Designing a nanobody against a winged helix-turn-helix regulator

The surface our binder covers is part helix and part strand, with hydrophobic side chains set among charged ones. It belongs to a winged helix-turn-helix transcriptional regulator from a Candidatus Bathyarchaeota archaeon, and the binder is a 117-residue nanobody. Every structure and outcome here is predicted by computer, and none is measured.

Here is the target, possibly one domain of the full protein: MKLNDEDLKFAQKLRTFNEPLTLDEISERIGRSKTEVEKRMSRLVKADVVKVFIRQNDKGKLVAKYVIL

And here is the starting nanobody: QVQLQESGGGLVQPGGSLRLSCAASGSDISLSVLGWYRQAPGKQREPVAISLTASNTSYAEPVKGRFTISRDNAQNKVYLQMNSLKPEDTAVYYCWLLPPNSTDESWGQGTQVTVSS

Computed backbone of the complex, before any changes:
């Protein structure tokens, strides 16, 4: 899958983070809406350039976290 | 909230195969972590197969090489191909989904798989 310029800009911002983050955390750090972050992340995941982790939060609930490869 | 519905369970002889299907509705699954869990009578529910992405999957040790998880994002479905079935695979199998922006895991109602002579 080929990424467009906006996808690549989003990926470059992700590379500045040194840890896996939830989509909400990513939205907050880069100042973009949750909907926009979901759209871009979906494209990066389909392009196999993002690693996904399952983690537990403080309440023992599972969350998905994302990091650029 | 994503709703999940399993199908494809049944009674099969040892060495046989089954293909479980799970239809998701209420949301696009392409960013979700997807999986299959199972629960045998008197045992705790355990993970069987997890799809972190379409190309990144993992399996419980007892099913490696025999079971394959796959997804069809266009049809919003996830599958479990079960080959070389054994009596110890007998359980209720649950489709599971972890959405990308919530802690609200979704579970199907379960489909019974029985491996018996």
């Amino acid at each position: 899958m080929k990424l467009n310029d906006e996808d690549l800009k989003f990926a470059q911002k992700l590379r500045t983070f040194n840890e896996p983050l939830t989509l909400d955390e990513i939205s907050e750090r880069i100042g973009r809406s949750k909907t926009e972050v979901e759209k871009r992340m979906s494209r990066l995941v389909k392009a196999d350039v993002v690693k996904v982790f399952i983690r537990q939060n403080d309440k023992g609930k599972l969350v998905a976290k994302y990091v650029i490869l | 909230q994503v709703q999940l519905q399993e199908s494809g369970g049944g009674l099969v002889q040892p060495g046989g195969s089954l293909r479980l299907s799970c239809a998701a509705s209420g949301s696009d699954i392409s960013l979700s972590v997807l999986g299959w869990y199972r629960q045998a009578p008197g045992k705790q529910r355990e993970p069987v197969a997890i799809s972190l992405t379409a190309s990144n999957t993992s399996y419980a040790e007892p099913v490696k090489g025999r079971f394959t998880i796959s997804r069809d994002n266009a049809q919003n479905k996830v599958y479990l191909q079960m080959n070389s079935l054994k009596p110890e695979d007998t359980a209720v199998y649950y489709c599971w989904l972890l959405p990308p922006n919530s802690t609200d895991e979704s579970w199907g109602q379960g489909t019974q798989v029985t491996v018996s002579s």

Numbering runs sequentially along each chain, with no antibody scheme. Each trial mutates the best nanobody so far, which we call the reference, and is compared with it. Mutations carry forward only when they improve on it.

We begin in CDR3 with W96E, replacing a tryptophan that only grazes target I54 and L62. The variant ranks worse and has no reliable pose. Such light contacts explain little, so the ring may be supporting the binder's own loop.

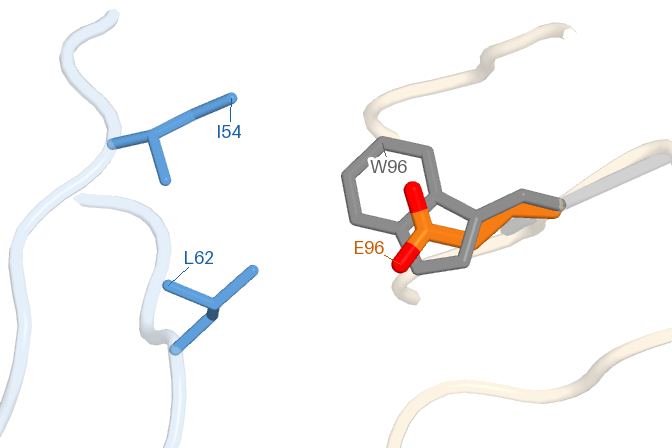
W96E, laid onto the reference pose, with the old side chain gray, the new one orange, and target I54 and L62 blue. Dashes in these pictures mark polar contacts in a single prediction; the text counts only contacts that most of the models share.

Next, N101A changes a CDR3 asparagine that hydrogen-bonds to target E38. This ranks lower, and the binder's placement becomes uncertain. A methyl group cannot make that bond, which probably accounts for the loss.

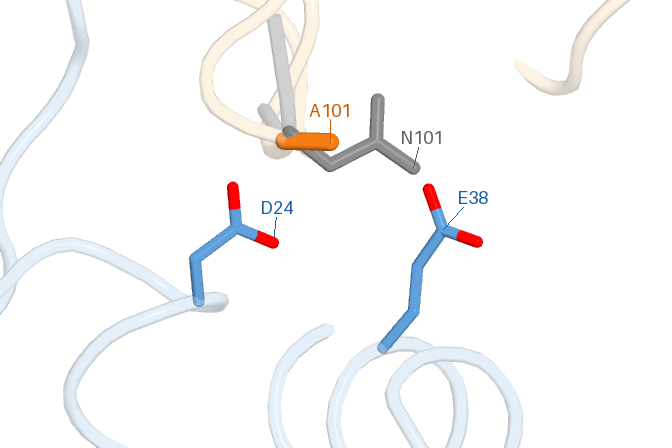
N101A beside target D24 and E38.

P100T replaces the neighboring proline, which rests against target L23. The modelled interaction gets weaker, with no dependable pose. Threonine, polar and branched near the backbone, may suit this hydrophobic spot poorly.

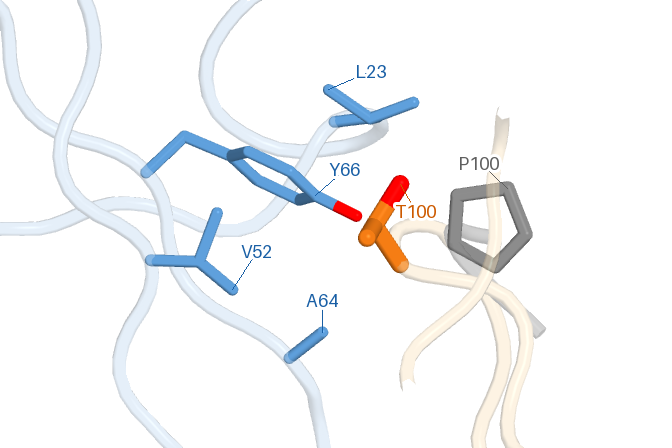
P100T, overlaid on the reference pose, near target L23, V52, A64 and Y66.

Still in CDR3, L98K alters a leucine lying along target strand residues L62, V63 and A64. It ranks worse, and no convincing complex emerges. The likely cost is putting a charge against a nonpolar patch.

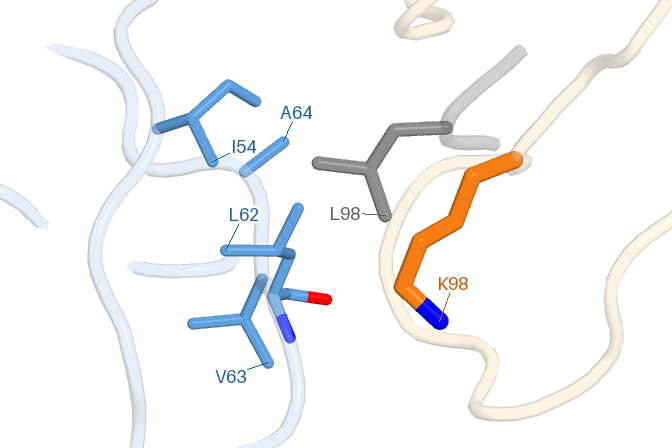
L98K with target I54, L62, V63 and A64.

Now we move to CDR2 for N56Q, where the asparagine has no consistent contact with the target. The variant ranks far better and becomes the reference. Glutamine leans on target K51 and hydrogen-bonds to the backbone of target V52. Binder L52 also gains contact with that valine, while binder T103 loses target V63. One extra methylene apparently brings the amide within reach of the strand.

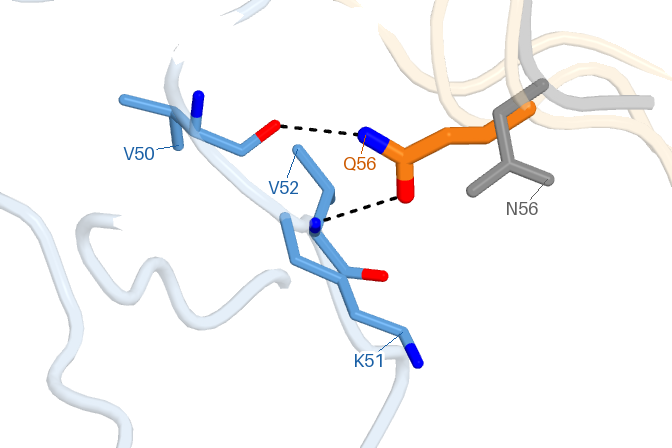
N56Q alongside target V50, K51 and V52.

S30R+T103I changes a CDR1 serine that brushes target S42 and a CDR3 threonine that rests on target K61. Together they rank far worse, leaving the pose unresolved. This trial alone cannot divide the blame.

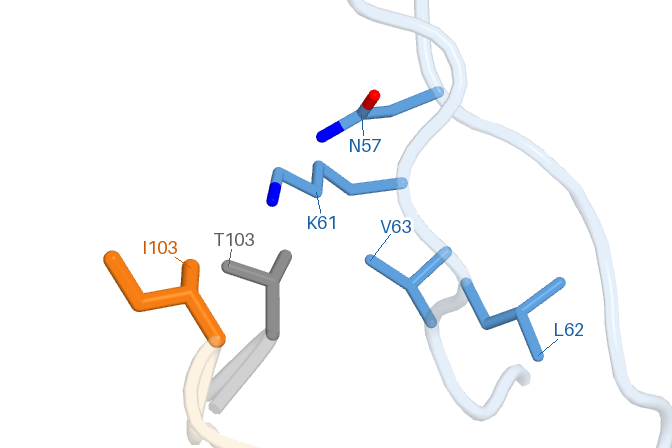
The T103I mutation of the pair, overlaid on the reference pose, near target N57, K61, L62 and V63.

Then comes T103I by itself, at the same contact with target K61. It ranks worse. Isoleucine holds no steady contact, although binder D104 gains a salt bridge to that lysine. Because the pair fares worse still, the arginine probably adds a penalty of its own.

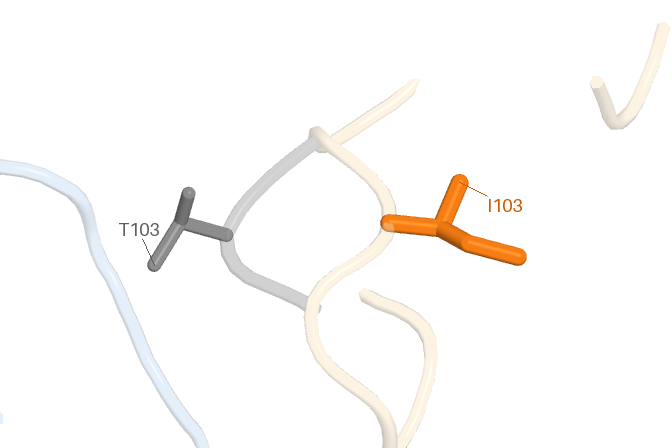
T103I, with the old binder laid onto the new pose and no target residue close enough to draw.

L98I swaps the leucine on target L62, V63 and A64 for its isomer. The modelled interaction gets much weaker, and the binder has no clear placement. Size and hydrophobicity hardly change, so the position of the branch seems to matter.

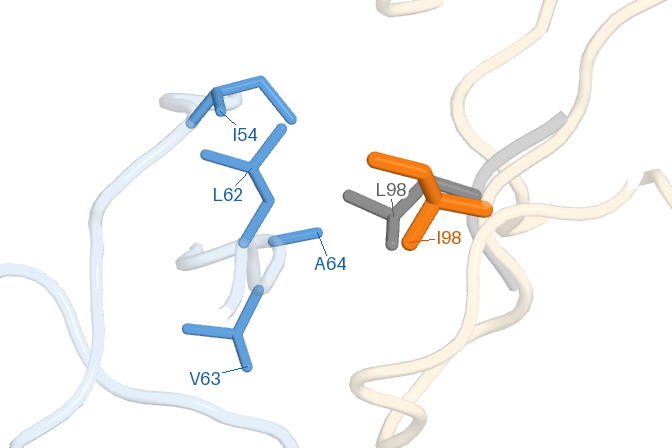
L98I facing target I54, L62, V63 and A64.

L98F offers that same stretch of target strand an aromatic ring in place of leucine. This ranks far lower, again without a trustworthy pose. Taken together, lysine, isoleucine and phenylalanine suggest a site that selects for shape as well as nonpolar character.

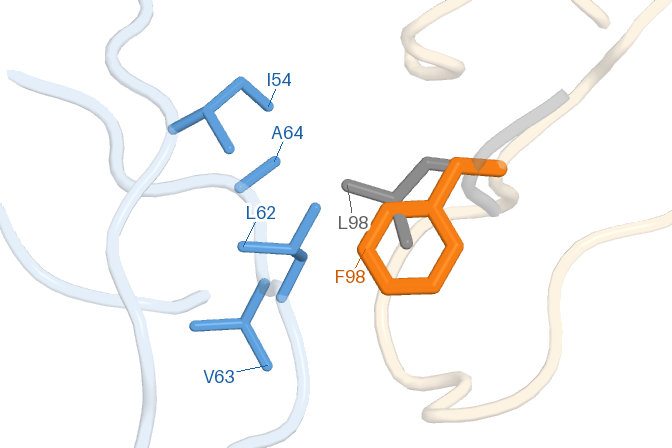
L98F against target I54, L62, V63 and A64.

E105R reverses the charge of a CDR3 glutamate in slight contact with target L62. It ranks far worse, and the pose is uncertain. That faint contact does not explain the drop, though arginine might be unwelcome near a strand carrying target K61.

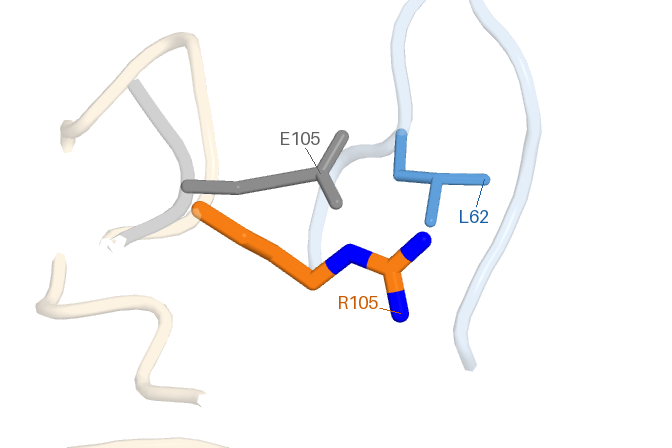
E105R, overlaid on the reference pose, by target L62.

N101H+T103A replaces both the asparagine bonded to target E38 and the threonine on target K61. The modelled interaction gets stronger, and both mutations join N56Q in the reference. Histidine sits against target L23, K34 and E38 and hydrogen-bonds to target D24 and E38. Alanine has no consistent contact here, but binder D104 forms a salt bridge with target K61, and binder L98 reaches target I54. A ring that both packs and donates hydrogen bonds plausibly suits this acidic corner, though neither mutation is tested alone.

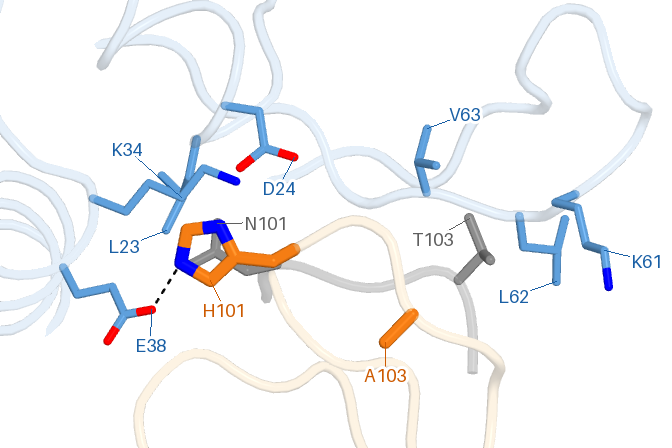
N101H+T103A among target L23, D24, K34, E38 and K61.

E105R returns on this new reference, where the glutamate still only skims target L62. Once more it ranks far lower, with no reliable pose. The repeat suggests a role for charge or loop structure that direct contacts do not reveal.

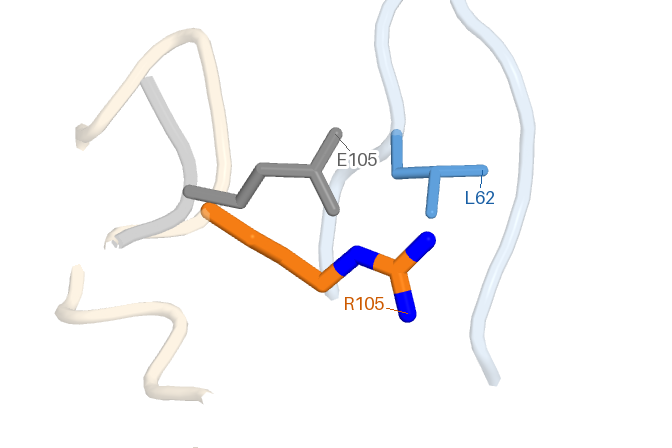
E105R, overlaid on the updated reference pose, next to target L62.

S102Q lengthens a CDR3 serine that hydrogen-bonds to target D24. The result ranks worse. Glutamine merely grazes the aspartate, perhaps because it is too long for a bond that serine makes at close range.

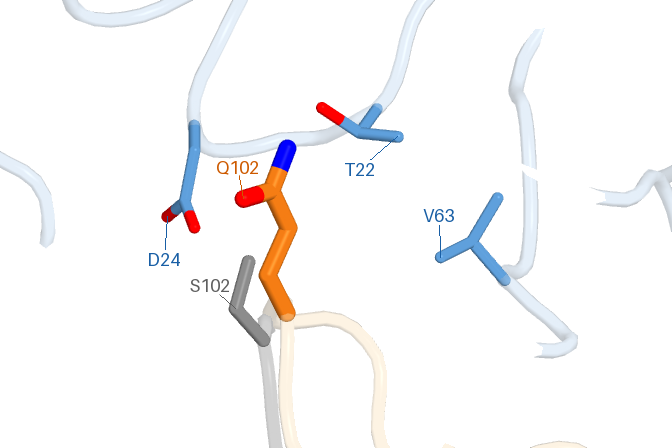
S102Q near target T22, D24 and V63.

With P100M we revisit the proline on target L23. The ranking is essentially unchanged, so the reference keeps proline. Methionine spreads across target L23, E38, M41, S42 and Y66, and its backbone hydrogen-bonds to that tyrosine. Meanwhile binder L31 loses target E38, M41 and S42. The two binder side chains appear to compete for one surface, so the gain and the loss may cancel.

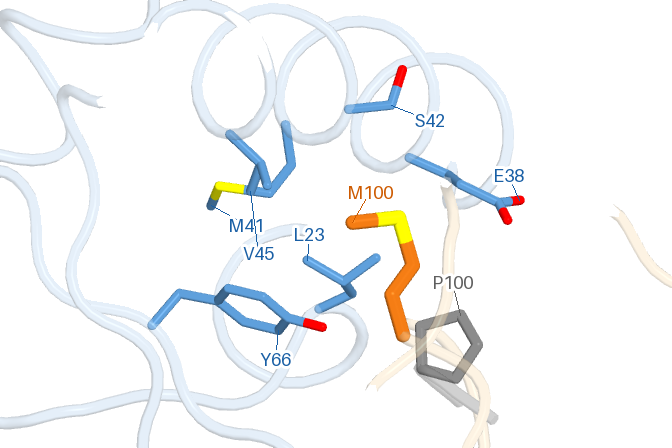
P100M with target L23, E38, M41, S42, V45 and Y66.

L31N changes that CDR1 leucine, which covers target helix residues E38, M41, S42 and V45 and bonds through its backbone to target Y66. The modelled interaction gets far weaker, and no clear pose remains. Asparagine is similar in size but polar, so lost hydrophobic packing is the likely cause.

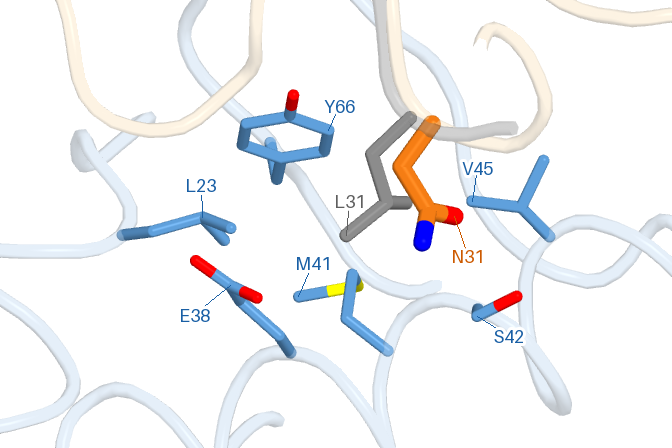
L31N, overlaid on the reference pose, amid target E38, M41, S42, V45 and Y66.

W96V puts a small hydrophobic residue where tryptophan lightly meets target I54 and L62. It ranks far worse. Valine makes no lasting contact. Binder D104 and E105 settle against target K61 and L62, respectively, but binder L31 loses target M41 and its bond to target Y66, and binder P100 loses target L23. With glutamate also ranking lower here, these scattered changes suggest that the large ring helps position the loops.

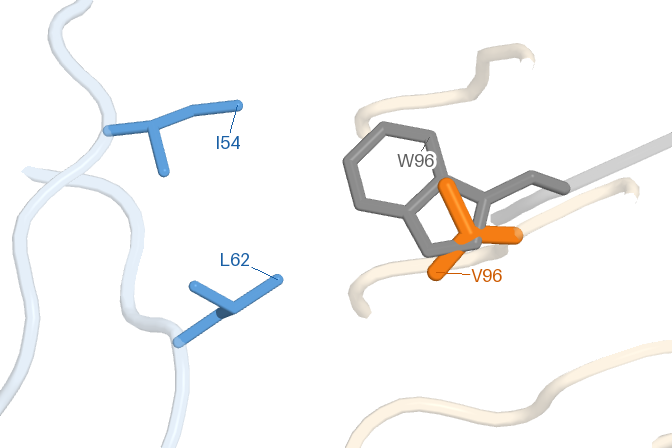
W96V beside target I54 and L62.

H101G removes the side chain that engages target L23, D24, K34 and E38. The variant ranks much lower. Glycine maintains none of those contacts and may also loosen the loop, which supports a real role for the histidine in the model.

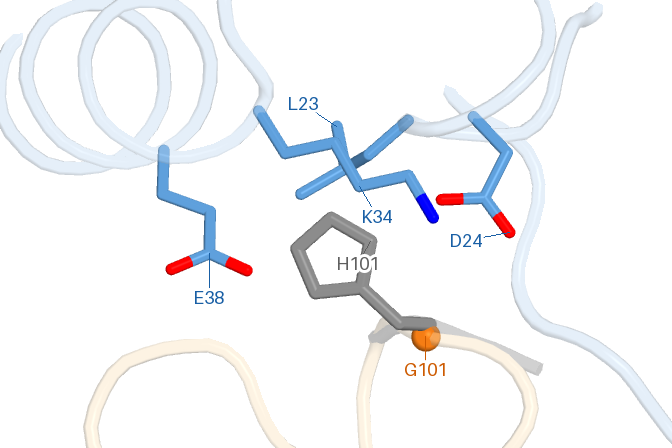
H101G near target L23, D24, K34 and E38.

Back in CDR2, S55G takes away a serine hydrogen-bonded to D48 in a target loop. This ranks far worse. Glycine finds no steady partner, so the missing hydroxyl is the probable reason, perhaps along with added flexibility.

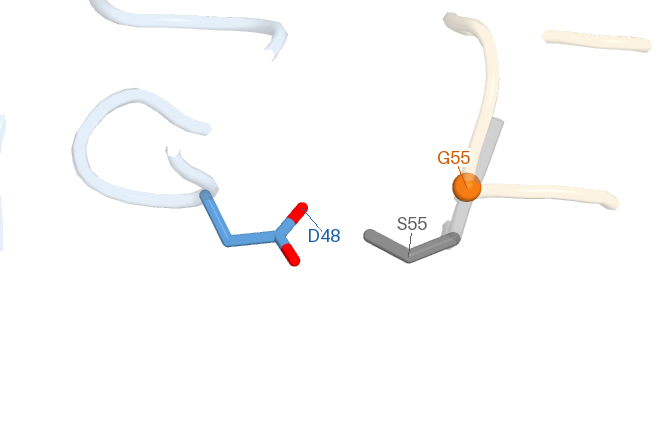
S55G opposite target D48.

S30I replaces the CDR1 serine that just brushes target S42. It ranks higher and becomes the reference. Isoleucine lies against target V45 and K46, although binder H101 loses target K34 and binder D104 loses its salt bridge to target K61. Extending nonpolar cover along the helix, probably including the lysine's hydrocarbon stem, seems to outweigh those losses.

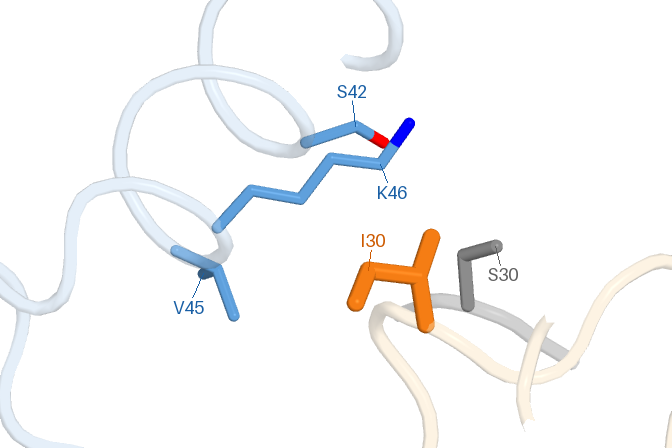
S30I with target S42, V45 and K46.

The best design overall therefore carries S30I+N56Q+N101H+T103A. It ranks far better than the start, and its interface is predicted with confidence.

Its sequence is: QVQLQESGGGLVQPGGSLRLSCAASGSDIILSVLGWYRQAPGKQREPVAISLTASQTSYAEPVKGRFTISRDNAQNKVYLQMNSLKPEDTAVYYCWLLPPHSADESWGQGTQVTVSS

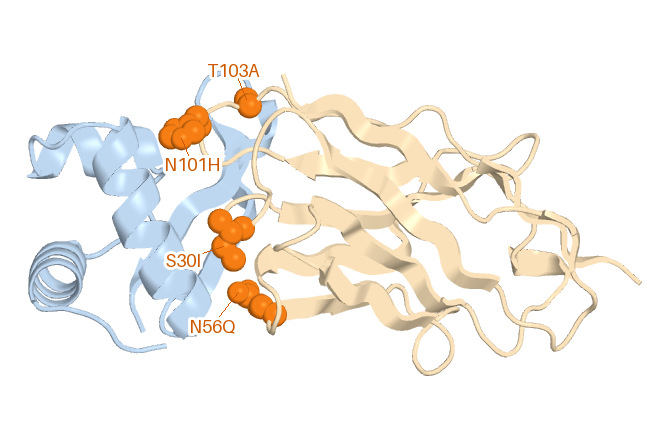
The whole final complex, with the target pale blue, the binder pale orange and the side chains of S30I+N56Q+N101H+T103A as orange spheres.

So what does this target want from a binder? The predictions favor well-fitted hydrophobic side chains in two places: binder I30 and L31 on the target helix around V45, and binder L98 on target I54, L62, V63 and A64. Binder V33, L52 and T53 add cover on the strands, and binder A103 touches target K61 in the final model. At binder position 100, proline and methionine serve about equally against target L23.

Around those patches, the predictions favor polar groups with suitable reach: serine at binder 55 for target D48, glutamine at binder 56 for the backbone of target V52, and a hydrogen-bond donor such as histidine at binder 101 for target E38. They also favor keeping binder W96, S102 and E105, however modest their contacts look.

On the binder, they argue against polar replacements at 31, 98 and 100, a reshaped side chain at 98, stripping the side chain from 55 or 101, and arginine at 105 and probably at 30.